# Mutating a nanobody against an AH domain-containing protein

Target, an AH domain-containing protein from Euteleostomi: MSHNALCFELAMGLECTRQIISEKLGRGSRTVDLELEAQIDILRDNKKKYENILKLAQTLATQLFQMVHTQKQLGDAFADLSLKSLELHEEFGYNADTQKLLAKNGETLLGAINFFIASVNTLVNKTIEDTLMTVKQYENARIEYDAYRTDLEELNLGPRDANTLPKIEQSQHLFQIHKEKYDKMRSDVSVKLKFLEENKVKFFLAF

Starting nanobody, numbered sequentially along its chain: EVQLVESGGGVVQPGGSLRLSCVASRIDFNTYYMAWYRQTPGNQRDWLATIFLNGVTLYADSVKGRFTVSRDNAKNTVYLQMNSLRPEDTALYYCRDYLNDYWGQGTLVTVSS

Modelled complex:
């Protein structure tokens, strides 16, 4: 293991910190992919909207369950009255049967709502979360890329002599490594965002 | 298909307490509504309580205030805490996956002096 490799890794941690501070102060240049970053912002906003849909669907399931239970109780009450009434036997029996049929249909709807909840939960808490983890990796790779790019630009403005040429060559090598990492992460985010757009309909299909 | 095993039944005096357990092979969105029922001989199974995956609970009027349904999703287990037990609570108690109509084998609760 090279001592030089370890020393450069530790020094680059400080350069990334300097880059973060410089950007927060409005002083450092920052690589921007406007189209990709707009898509990321839309995803974050959509995630919030989908979380609200999930909450409302869960509330709907609660209310429908309560309604179905009450329909069963109403059906039982009509059935009891049917047994006790010669005059209204058929009328109470019909109302009992009607409420029990409606409750059975309500149970089918509960199943459909549960399937929808599971689908939206997968979208929000699995698929979108996975994409947002990749976005975090992309942002970190961007910070590293910008740090090494800035260092190389500063070295290139200075003198070229026996004292600086080894530093410039090493900085060029590190820049290339981090440029490739940044380009890969940027591509990975773009691919995941495209997958979400092409498949979003299937997460929201009604049963 | 979910497998359900009830336990915790037994004999208890009036006013006593029991806690029933229902261990499921899985608890997830496929088993969203888990319910407790009881049955006396010659009668249909009576609904007692339901717990949703998200923790919402619903109770029959006959047991509201005395029975509490709860869950531990890490253990795939649903519980029924029964307090202030009465002789009329004597029954075979079942756990049910409500929508898929899967039932456990039942656990017997006897309340007598």

The structures and binding effects described here are computed, and only experiments could confirm them.

Round 1. V56Q, in the nanobody's CDR2, sent computed binding sharply down. The valine had rested against target T62, and with glutamine in its place the model could not settle on a bound structure. A short, nonpolar side chain probably suited the threonine's methyl group better than a long, flexible amide did. The starting design remained the baseline.

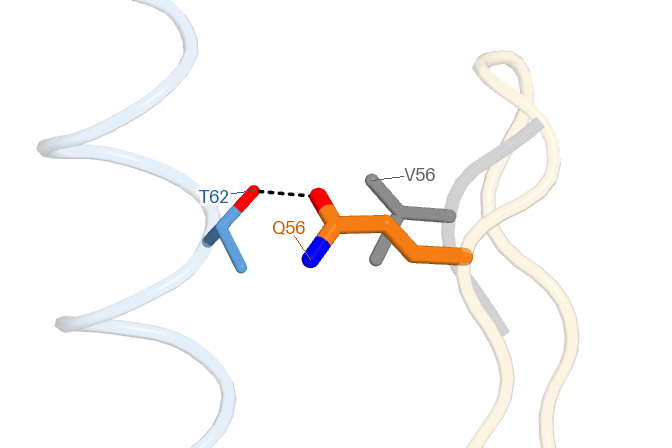
V56Q beside target T62, with the old side chain in gray, the new one in orange and the target in blue. In every panel, a dashed line is a polar contact in that particular model; a bond that most other predictions lack is treated as absent in the text.

Round 2. Y32L, in CDR1, came out ahead in the prediction and became the baseline. The tyrosine had leaned on target N114, whereas the leucine made no lasting contact. Around it, the backbone hydrogen bond to N114 passed from binder F29 to T31, and F29 let go of target I117 and A118. Binder Y33 also reached N114, and binder W47 reached target F65. Removing the ring may have let the neighboring residues seat better.

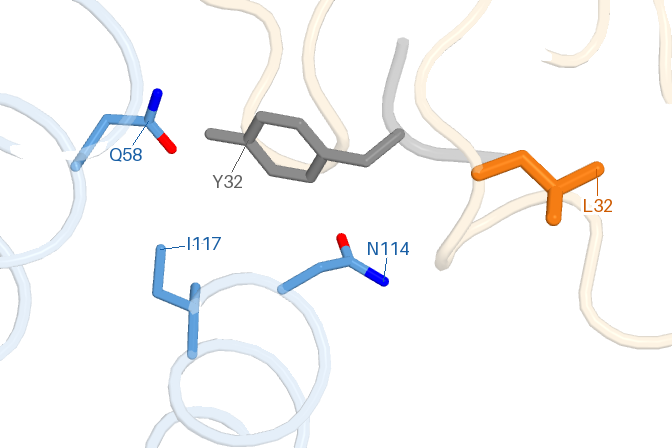
Y32L, shown with target Q58, N114 and I117.

Round 3. L58I, in CDR2, ranked far lower than the baseline. The leucine had lain across target T62, F65 and Q66, on one face of a helix, and the isoleucine variant had no reliable placement. The two side chains match in size and are similarly hydrophobic, so branching closer to the backbone was the likely problem.

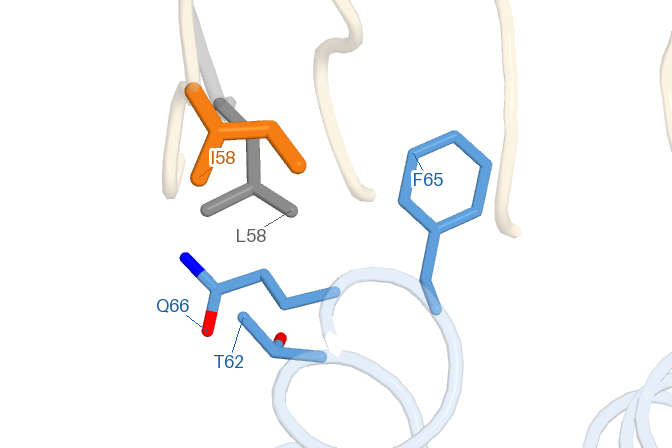
L58I against target T62, F65 and Q66.

Round 4. T50Q, also in CDR2, made the nanobody much less likely to bind, by the model. The threonine had touched the ring of target F65, and with glutamine no convincing complex emerged. There may have been too little room beside that ring for a longer side chain with an amide to satisfy.

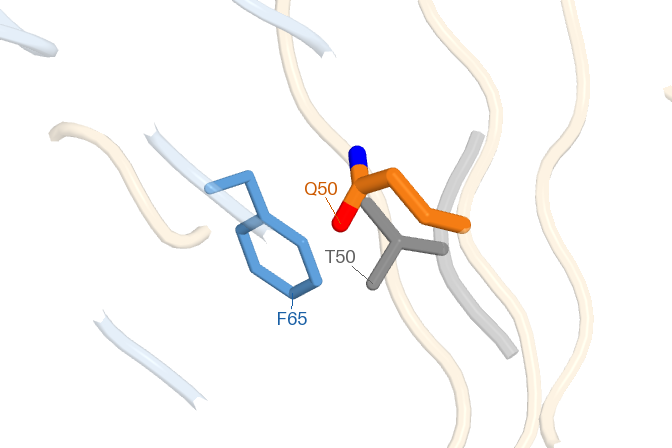
T50Q next to target F65.

Round 5. L58F fell far behind in the prediction. The phenylalanine still met target T62, F65 and Q66, but the nanobody shifted. Binder V56 gained contact with T62, while binder T31 lost its hydrogen bond to target N114, binder F52 left target Q58, and binder L53 left target I117. The larger ring seemed to fit only at a cost to the rest of the interface.

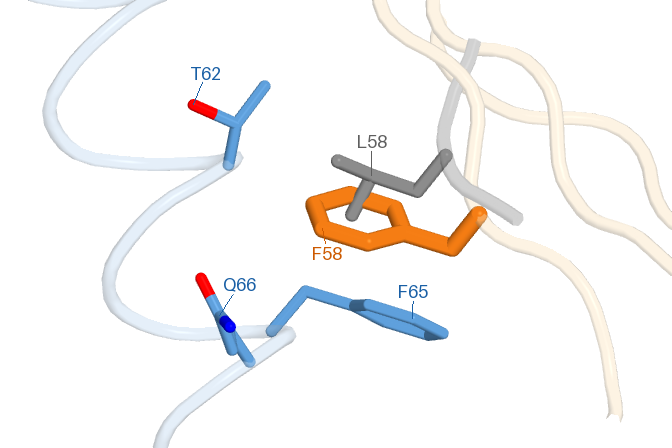
L58F with target T62, F65 and Q66.

Round 6. With T31I, in CDR1, computed binding dropped steeply. The backbone of T31 had been hydrogen-bonded to target N114, and the variant could not be placed with any certainty. Isoleucine offers the same backbone, so that bond alone did not explain the result. The added bulk or missing hydroxyl may have disturbed the loop.

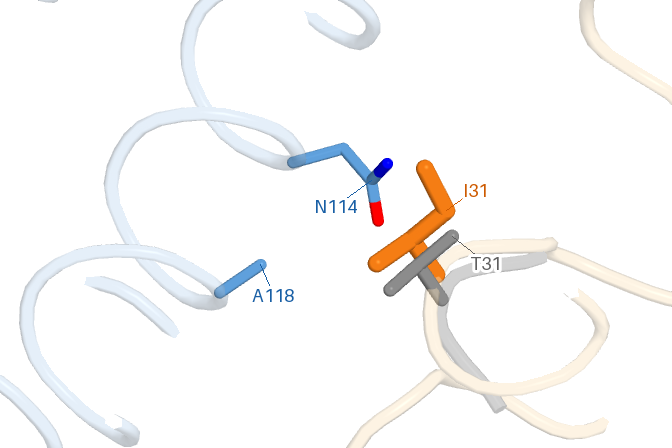
T31I laid onto the earlier design's pose, near target N114 and A118.

Round 7. F52Y, in CDR2, ranked far lower. The phenylalanine had nestled among target Q58, A61, T62 and F65, and adding just a hydroxyl left the binding mode uncertain. That suggested a snug site, with little space or no partner for a polar group at the ring's tip.

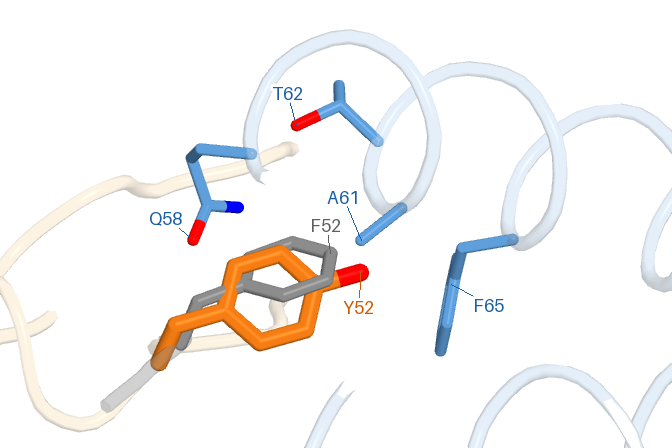
F52Y laid onto the earlier design's pose, among target Q58, A61, T62 and F65.

Round 8. Y98M, in CDR3, came out far behind in the prediction. The tyrosine had contacted target F65 and E107 and hydrogen-bonded to the glutamate. Methionine kept F65, lost E107 and made a backbone hydrogen bond to target N114 as the nanobody moved. Binder T31, Y33 and L99 found new interactions with target N121, N114 and I117, respectively, but the same T31, F52 and L53 interactions disappeared as in round 5. The new arrangement apparently did not repay those losses.

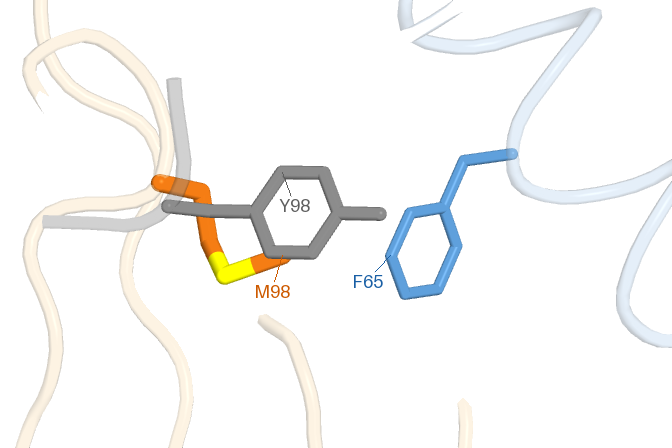
Y98M beside target F65, with the old binder laid onto the new pose.

Round 9. T50P took computed binding far down. Where threonine had sat against target F65, proline gave no dependable complex. Proline lacks a backbone NH and restricts the chain, so it may have distorted the strand leading into the CDR2 loop.

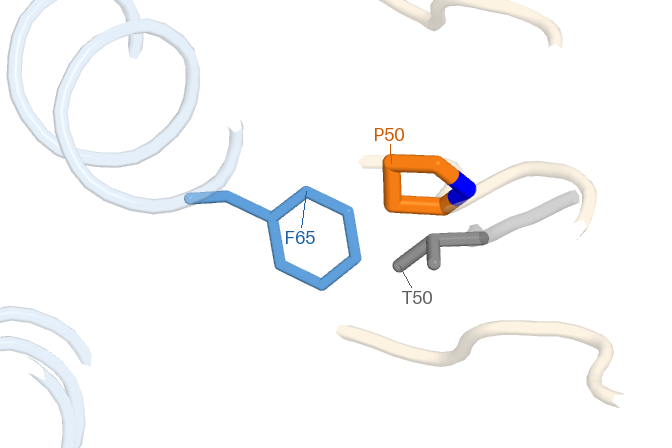
T50P, shown with target F65.

Round 10. Y98F was much less likely to bind, by the model. It removed the hydroxyl that had bonded to target E107, and although the ring that had met target F65 was retained, no clear bound arrangement emerged. A wholly nonpolar side chain may have been a poor neighbor for the charged glutamate.

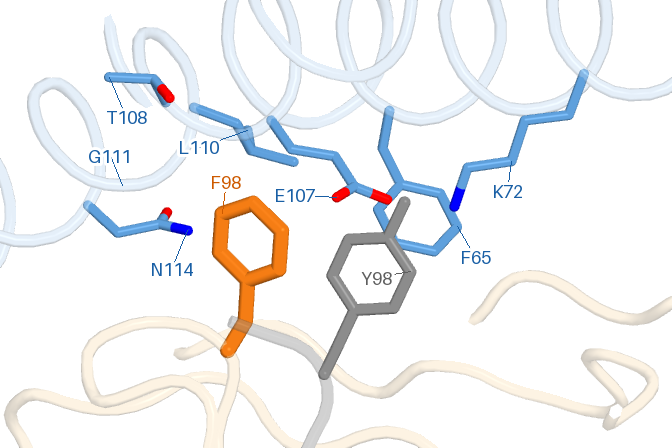
Y98F amid target residues including F65, K72, E107 and L110.

Round 11. N54T, in CDR2, ranked higher and joined Y32L in the baseline. Like the asparagine, the threonine both touched and hydrogen-bonded to target Q58. The new contact was next door, where binder L53 reached target A118. The branched threonine perhaps steadied the loop while preserving the polar interaction.

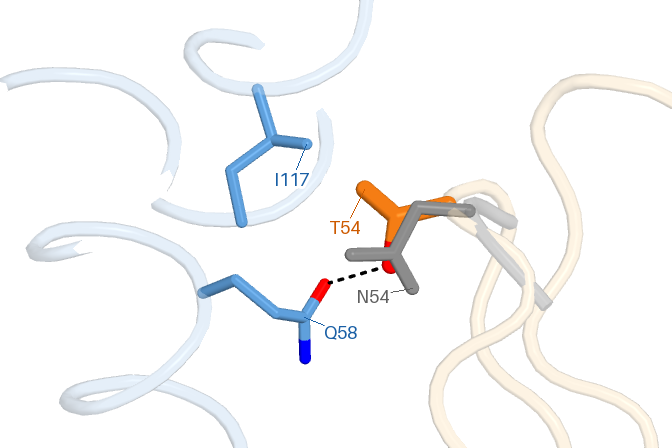
N54T with target Q58 and I117.

Round 12. F52L lowered computed binding greatly. The ring had spanned target Q58, A61, T62 and F65, and with leucine the model found no trustworthy fit. Taken with F52Y, this suggested that the site needed a broad, flat, nonpolar side chain, and that hydrophobicity alone was insufficient.

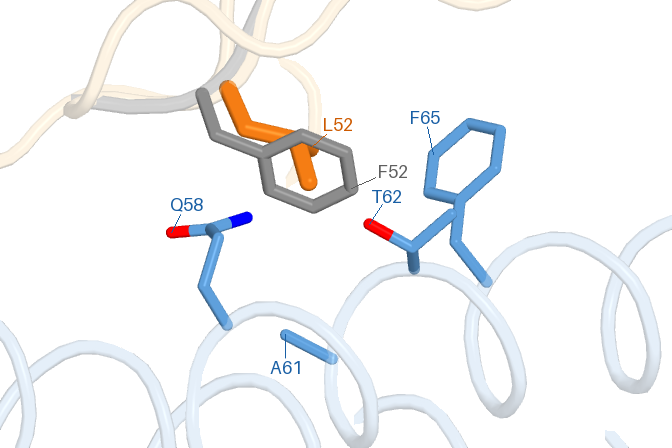
F52L among target Q58, A61, T62 and F65.

Round 13. Y98Q came out about level in the prediction, so the baseline kept its tyrosine. Glutamine still touched target F65 but gave up the contact with target E107 and the hydrogen bonds that tyrosine made in this baseline to E107 and K72. Binder L99 lost target L110 and N114, while binder T31 gained target A118 and binder Y33 gained F65. Those hydrogen bonds therefore looked dispensable. What tyrosine and glutamine shared, and methionine and phenylalanine lacked, was a polar tip, which may have suited this charged patch.

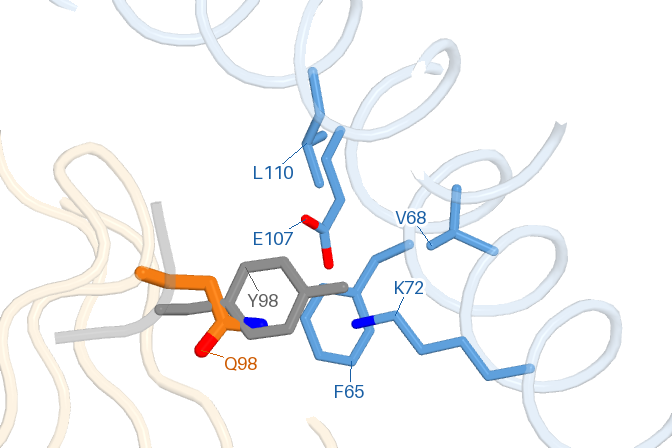
Y98Q with target F65, V68, K72, E107 and L110.

Round 14. L58W ranked far below the baseline. Leucine's fit against target T62, F65 and Q66 gave way to an ill-defined complex. With isoleucine, phenylalanine and tryptophan all far behind, the position appeared sensitive to both shape and size.

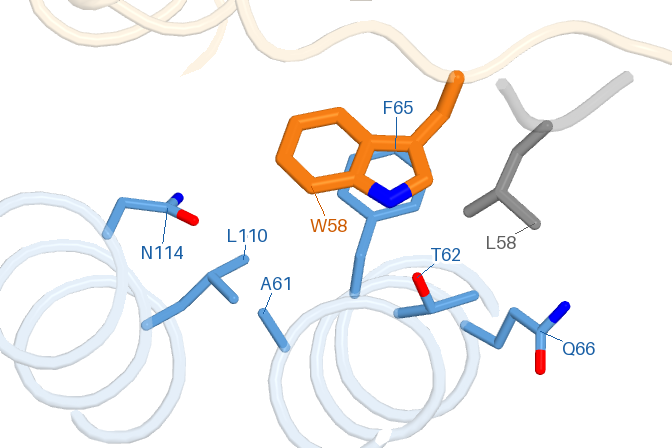
L58W near target residues including T62, F65 and Q66.

Round 15. Y33I, in CDR1, raised computed binding and was carried into the baseline. Isoleucine kept the tyrosine's contacts with target L110 and N114, while binder T31 gained target A118 and binder Y98 gained L110. A compact aliphatic side chain is a natural partner for leucine, and it may have let the surrounding residues draw closer.

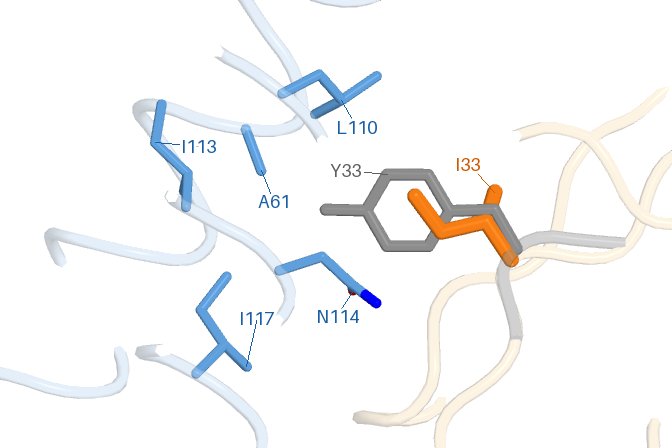
Y33I with target A61, L110, I113, N114 and I117.

Round 16. I33W came out behind in the prediction, and the isoleucine stayed. Tryptophan held on to target L110 but exchanged N114 for G111. The contacts gained in round 15 were lost, as was that between binder F52 and target T62, consistent with a bulky ring propping the surfaces apart.

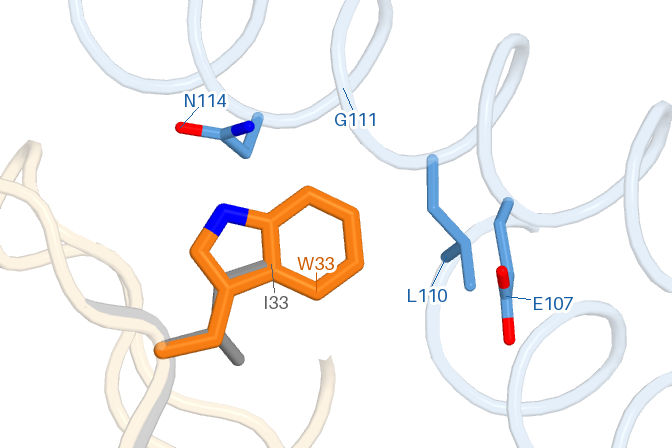
I33W beside target E107, L110, G111 and N114, with the old binder laid onto the new pose.

The best design was Y32L/Y33I/N54T, which ranked far higher than the start and had a confidently predicted interface.

Its sequence: EVQLVESGGGVVQPGGSLRLSCVASRIDFNTLIMAWYRQTPGNQRDWLATIFLTGVTLYADSVKGRFTVSRDNAKNTVYLQMNSLRPEDTALYYCRDYLNDYWGQGTLVTVSS

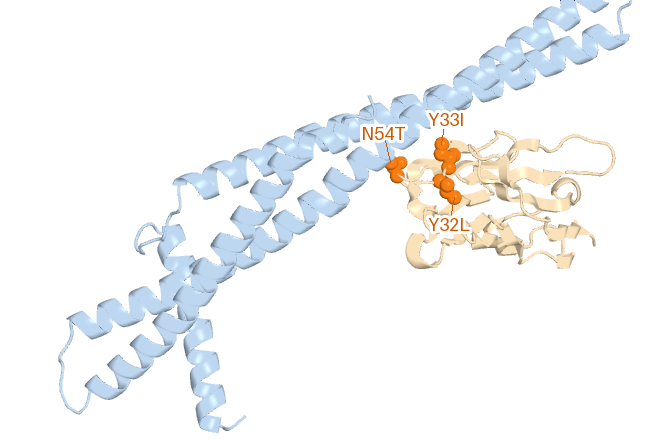
The whole final complex, with the target in pale blue, the binder in pale orange and the Y32L/Y33I/N54T side chains as orange spheres.

The predictions favored a close fit to the target's helical surface around F65. Binder W47, T50, F52, L58 and Y98 all met that ring, with the framework residue W47 also reaching target H69. The preferred side chains in CDR2 were a small threonine at 50, an unsubstituted aromatic ring at 52 and leucine at 58. Beside target Q58, the model favored a short nonpolar valine at binder position 56 and a compact, hydrogen-bonding threonine at 54.

Along the target stretch from E107 to N121, the favored binder had T31 bonding through its backbone to target N114, aliphatic I33 and L99 against target L110, and L53 over target I117, A118 and N121. Aliphatic side chains ranked above the aromatic ones tried at binder positions 32 and 33. Position 98 appeared to need a side chain that reached target F65 and ended in a polar group. Binder R96 remained near the like-charged target K72, a possible liability that went untested.

The predictions argued against extra bulk or altered branching at binder position 58, glutamine at 50 or 56, proline at 50, isoleucine at 31, tyrosine or leucine at 52, and nonpolar replacements at 98. Overall, they favored preserving the residues around target F65, where even conservative mutations could be costly, and using compact side chains at the nearby binder positions 32, 33 and 54.